The binder covered a surface of loops and adjoining helices, rich in polar and basic side chains, on an Spx/MgsR family RNA polymerase-binding regulatory protein from Cytophagales.

Target sequence: MLTVYGIPNCDTVKKTLDWFKTHNIAYQFHDYRKEGISADKLKEWLAQEPIDKIFNKNSTTFKELSEEIKSSISDEKAAINLMMNSNSIIKRPIVEDGTIKAIGFKADQYKAIFMPDSK

Starting minibinder, 92 residues: GLSKKEAEKILREEAKKLAKYVGLDPEVVFEAAKNPEVFSEDLENIADQSDNYEVLFKHFGLSPELAKKAKSTKDFVNAQKGKYADVIKKLQ

The two are predicted to dock like this:
Amino acid sequence: MLTVYGIPNCDTVKKTLDWFKTHNIAYQFHDYRKEGISADKLKEWLAQEPIDKIFNKNSTTFKELSEEIKSSISDEKAAINLMMNSNSIIKRPIVEDGTIKAIGFKADQYKAIFMPDSK
Amino acid sequence: GLSKKEAEKILREEAKKLAKYVGLDPEVVFEAAKNPEVFSEDLENIADQSDNYEVLFKHFGLSPELAKKAKSTKDFVNAQKGKYADVIKKLQ
Repeated sequence: MLTVYGIPNCDTVKKTLDWFKTHNIAYQFHDYRKEGISADKLKEWLAQEPIDKIFNKNSTTFKELSEEIKSSISDEKAAINLMMNSNSIIKRPIVEDGTIKAIGFKADQYKAIFMPDSK
Repeated sequence: GLSKKEAEKILREEAKKLAKYVGLDPEVVFEAAKNPEVFSEDLENIADQSDNYEVLFKHFGLSPELAKKAKSTKDFVNAQKGKYADVIKKLQ
């Protein structure tokens, strides 16, 4: 099952969904703000990718936190709690099909991953 | 006029800023910036991770007036590409 995780108003999320539609690739969309994200899902992702690829340090929400809280993200449980409580702290989009296949939108990457036999 | 060596130096400094902002290797960002389409995609992904255009624009030395008018990642992309258009063209 191909699932795109994100926030629907984000430009790269819109581009990702439009790309799958244009190429007739079925997907489900997981809206972080409507559905949240479970600790178990975040643990699965952190087992696959370094935290820097999942955790959005560029979120204003994260940048406004105290230095004590910011330094705590070396602890995986603390990082997961932050991402669950403030979904802007999670990178977007994340495309999953069993495992993470893409983070962010890059057309050539998507073509290589999702259309490997195309022209 | 702008020499190729000067253009590379300017683009490397910008690549360092972008890379620090998103936690990427500056050399990967530098090489990507030579391809305008890849550069646009990288800039869109950078901007889309931000939830405050005033903070984003300030970090990259872009106009506060442009930041207040910004409504999408495209506004950031256009501002950055405009700022470095001659540099990128020289290196193509």

All structures were predicted, and the binding outcomes were computed from their interfaces rather than measured. Each design was made from, and compared with, the best one so far, termed the parent.

Predicted affinity following T73N turned out far lower. In helix 6, binder Thr73 had rested against target Asp11, hydrogen bonding to it through both side chain and backbone. The variant could not be placed reliably on the target, suggesting that asparagine, although polar, could not reproduce this fit.

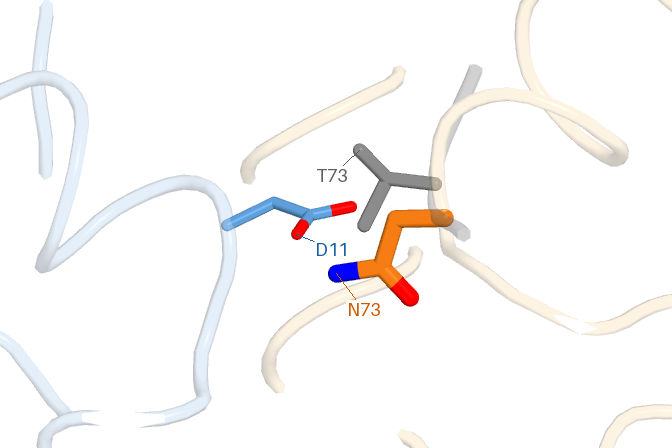
T73N beside target Asp11, with the old side chain in gray, the new one in orange and the target in blue. Only one of the repeated predictions is pictured each time, with dashes for its possible hydrogen bonds; some don't hold up in repeat predictions, and the text doesn't count them.

D48A was called far worse for predicted binding. Binder Asp48, in helix 3, had lain against target Cys10 and hydrogen bonded to the Asp11 and Thr12 backbone and the Thr12 side chain. Alanine has no side-chain acceptor for such bonds, and no dependable binding mode emerged.

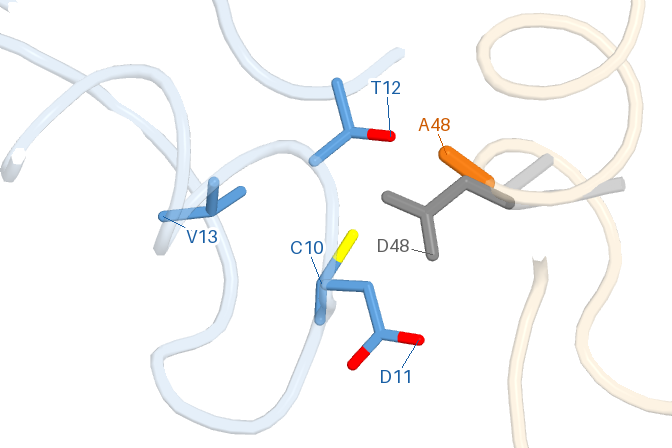
D48A with target Cys10, Asp11, Thr12 and Val13.

The D48V variant was predicted to be a much weaker binder than the parent. Its placement was also uncertain. Valine offered more bulk than alanine but was equally nonpolar, implying that bulk could not replace the aspartate's hydrogen bonds.

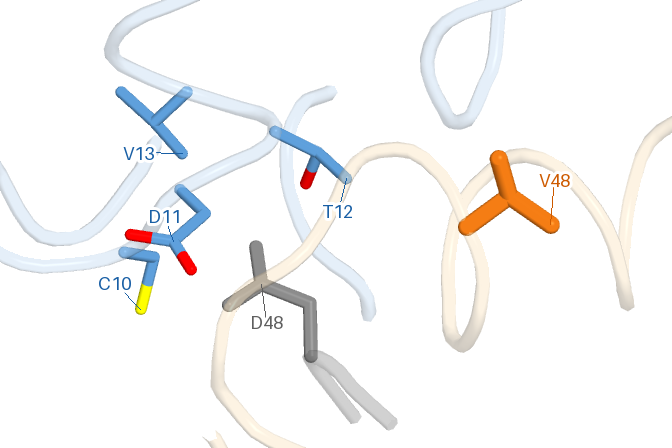
D48V laid onto the parent's pose, near target Cys10 through Val13.

The modelled interaction of the H59E variant gained strength over the parent. Binder His59, in helix 4, had made no consistent contact, whereas glutamate formed a salt bridge with target Lys63. This charge pairing probably explained the gain, and H59E was carried forward.

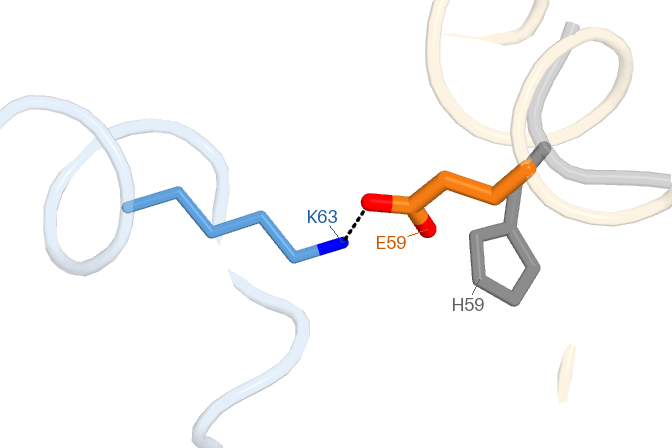
H59E and target Lys63.

With A32Q/D51E engineered in, the binder was expected to be a tighter partner. In helix 2, Gln32 hydrogen bonded to target Lys106, which alanine had not engaged. The binder's loop residue Asp51 had contacted only target Thr60, while the longer Glu51 bonded to the side chains of target Ser59, Thr61 and Ser88 and the backbone of Thr60 and Thr61. Binder Gln49 and Asn52 also gained contacts. Both substitutions were retained, although this design did not separate their contributions.

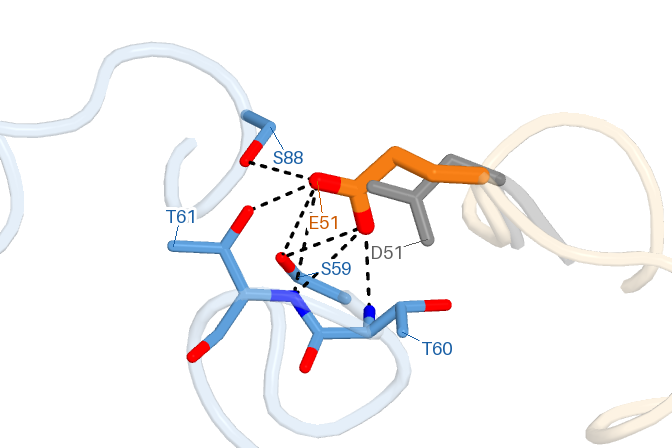
D51E among target Ser59, Thr60, Thr61 and Ser88.

Incorporating N45H reduced predicted affinity. Binder Asn45, in helix 3, had sat against target Gly104 and hydrogen bonded to the Phe105 backbone. Histidine only grazed the surface, perhaps because its ring fitted poorly so close to the target's main chain.

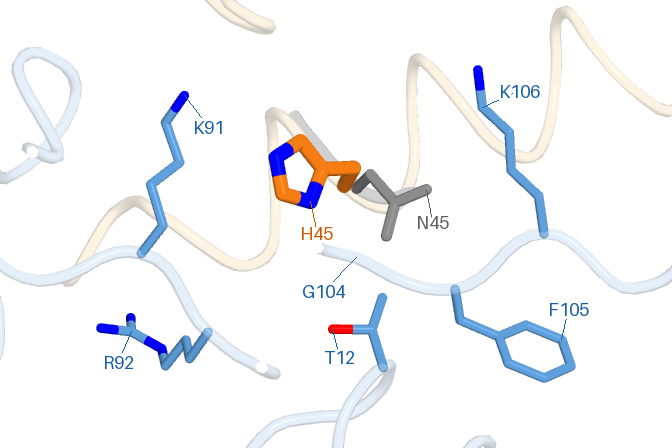
N45H with target residues including Arg92, Gly104 and Phe105.

Computed affinity after E44H/E51Q proved far lower. In binder helix 3, His44 exchanged the salt bridge with target Lys15 for a hydrogen bond and packing. Binder Gln51 kept its bonds to the target backbone but lost those to the Thr61 and Ser88 side chains. Each substitution removed a negative charge facing a largely basic surface, and either or both could have been responsible.

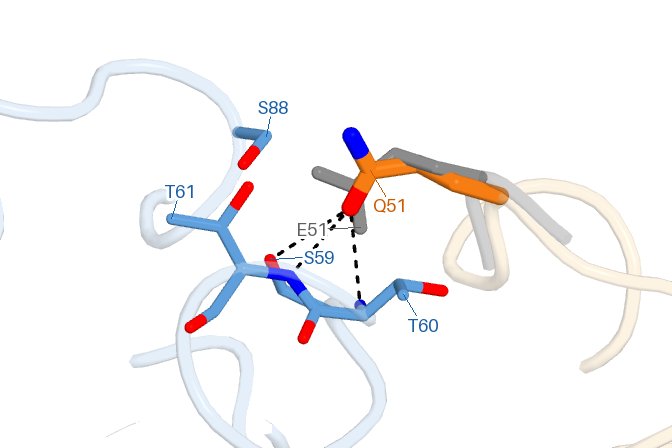
E51Q with target Ser59, Thr60, Thr61 and Ser88.

For Y21F/D48N, the prediction was far worse binding. No reliable complex was obtained. Binder Tyr21, in helix 1, had leaned on target Asn58, and phenylalanine kept its ring without the hydroxyl. Binder Asn48 kept the size of aspartate but lost the charge that suits backbone NH groups. Sensitivity at position 48 would agree with the earlier designs, but the effects were not isolated.

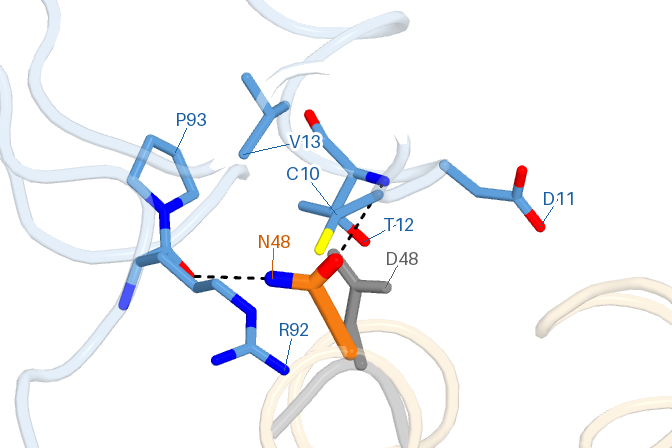
D48N with target Cys10 through Val13, Arg92 and Pro93.

The E51N variant was modelled as a weaker binder than the parent. Like the original aspartate, binder Asn51 contacted only target Thr60, and the contacts gained earlier by binder Gln49 and Asn52 disappeared. The side chain appeared too short to span the target's cluster of hydroxyls, and the lost charge may also have mattered.

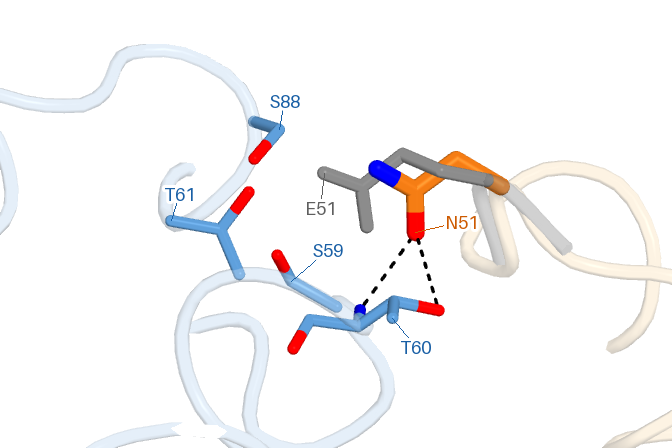
E51N beside target Ser59, Thr60, Thr61 and Ser88.

The predicted interaction of the Y21N/T73F variant lost much of the parent's strength. The binder gave up both the ring that met target Asn58 and the hydroxyl that bonded to target Asp11, and its position became uncertain. Losing Thr73 might have sufficed, given T73N, but a cost from Y21N could not be excluded.

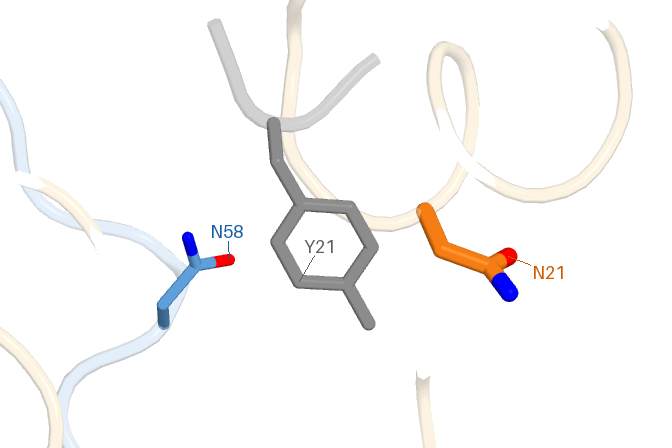
Y21N laid onto the parent's pose, beside target Asn58.

Introducing V22L gave the target a tighter predicted partner. Binder Val22, in helix 1, had lacked a stable contact. In the variant, the backbones of binder Leu22 and Tyr21 hydrogen bonded to target Lys91, while binder Glu44 settled against target Thr12, near the like charge of Asp11. Because the new bonds came from the main chain, leucine probably acted indirectly by adjusting how the helix sat. V22L was carried forward.

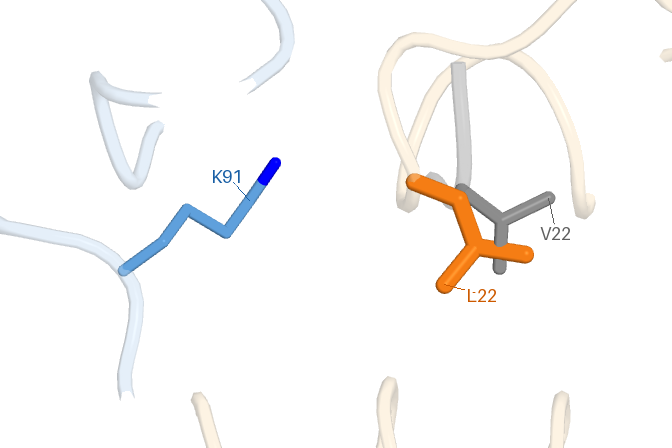
V22L and target Lys91.

Incorporating Q49G/E59A sharply reduced computed affinity. Binder Gln49, in helix 3, had fitted against target Asn56, Asn58 and Lys91 and hydrogen bonded to the Arg92 backbone, whereas glycine merely brushed Arg92 and may also have loosened the helix. Binder Ala59 lost the salt bridge to target Lys63, and binder Glu51 lost part of its network. New packing of binder Val55 against Lys63 evidently did not compensate. The loss could not be assigned to either substitution alone.

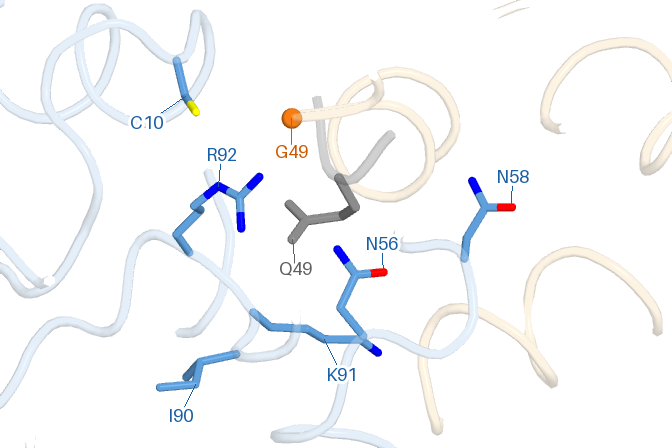
Q49G with target residues including Asn56, Asn58, Lys91 and Arg92.

The computed call for S50Q was worse binding. The binder's loop residue Ser50 had scarcely met the target. Glutamine added packing against target Asn58, but binder Gln49 lost its packing with target Asn56, and binder Glu51 let go of target Ser59. The larger side chain seemed to gain its contact at its neighbours' expense.

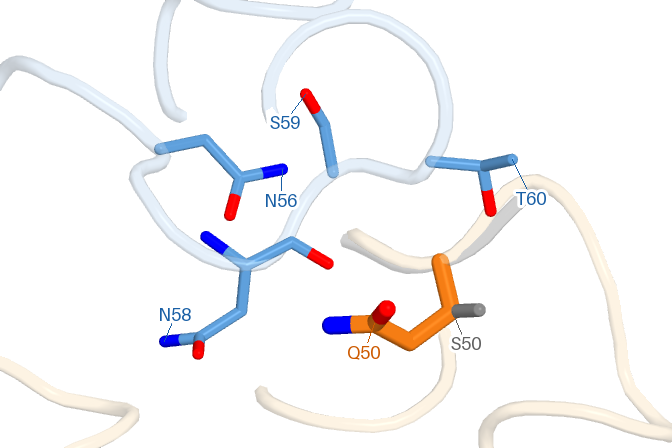
S50Q near target Asn56, Asn58, Ser59 and Thr60.

The E51D/E59D variant was expected to bind more weakly than the parent. Both side chains became shorter without changing charge. Binder Asp59 still paired with target Lys63, but binder Asp51 retreated to target Thr60 alone, and the backbone of binder Thr73 lost its bond to target Asp11. The contacts pointed toward reach at position 51, although the substitutions were not tested separately.

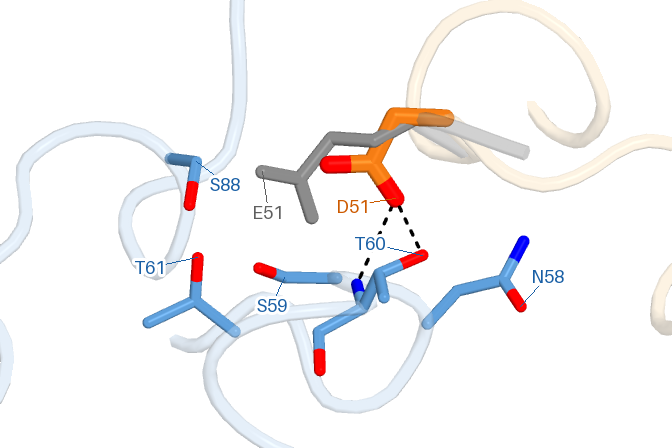
E51D with target Asn58 through Thr61 and Ser88.

The modelled interaction of the Q32V variant lost strength against the parent. Valine could not supply the hydrogen bond to target Lys106, and the backbone bonds from binder Tyr21 and Leu22 to target Lys91 also vanished. This supported a contribution from Gln32 in its own right.

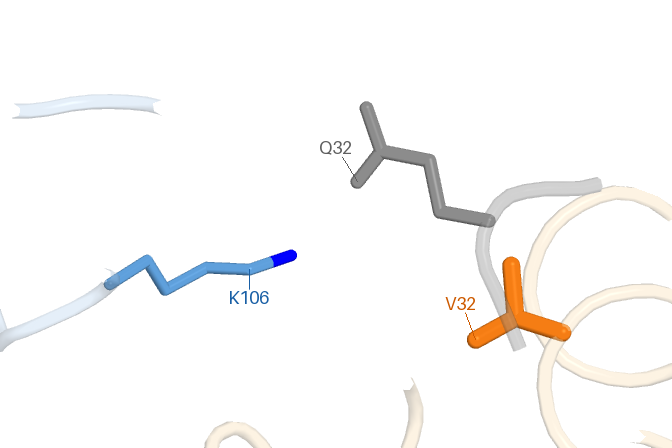
Q32V and target Lys106.

With T73I built in, the binder was predicted to be a far looser partner. No trustworthy pose was found. Isoleucine shares the branching of threonine but is larger and lacks the hydroxyl, so this design and T73N together suggested that target Asp11 was best met by a small, hydroxyl-bearing side chain.

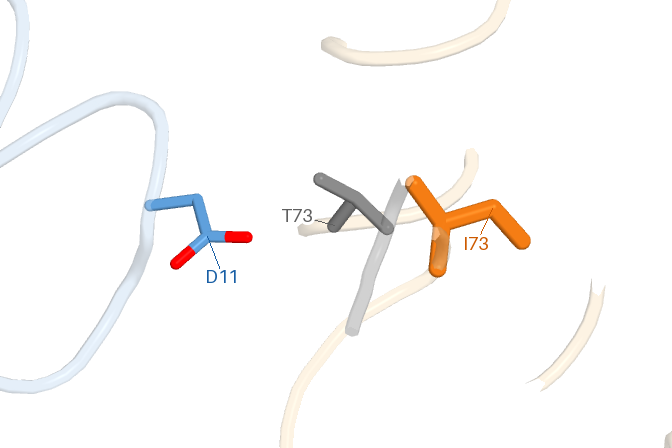
T73I beside target Asp11.

The best design carried V22L/A32Q/D51E/H59E. It was predicted to bind far better than the starting design, and its interface was modelled with confidence.

Final sequence: GLSKKEAEKILREEAKKLAKYLGLDPEVVFEQAKNPEVFSEDLENIADQSENYEVLFKEFGLSPELAKKAKSTKDFVNAQKGKYADVIKKLQ

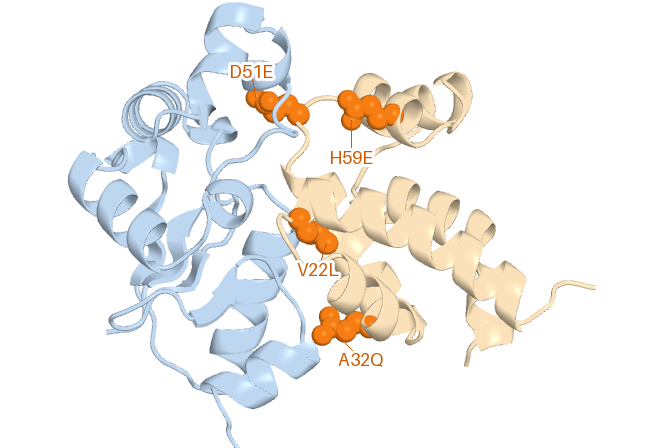
The final complex, with the target in pale blue, the binder in pale orange and side chains that differ from the start as orange spheres.

Overall, the predictions favored a polar, acidic binder face centred on helix 3. There, binder Asp48 met the target backbone at Asp11 and Thr12, while the amides of binder Asn45 and Gln49 met the target backbone at Phe105 and Arg92, respectively. Binder Thr73 supplied a compact hydroxyl for target Asp11. Around this core, the models preferred glutamate at binder position 51, long enough to span the target's serines and threonines, an acid at 59 for target Lys63, a long polar side chain at 32 for target Lys106, and leucine over valine at 22. Binder Tyr21 and Glu44 were also kept, although, like Gln49, they were varied only alongside another position. The predictions disfavored nonpolar residues at binder positions 32 and 48, larger side chains at 45, 50 and 73, and designs that shortened or neutralized Glu51.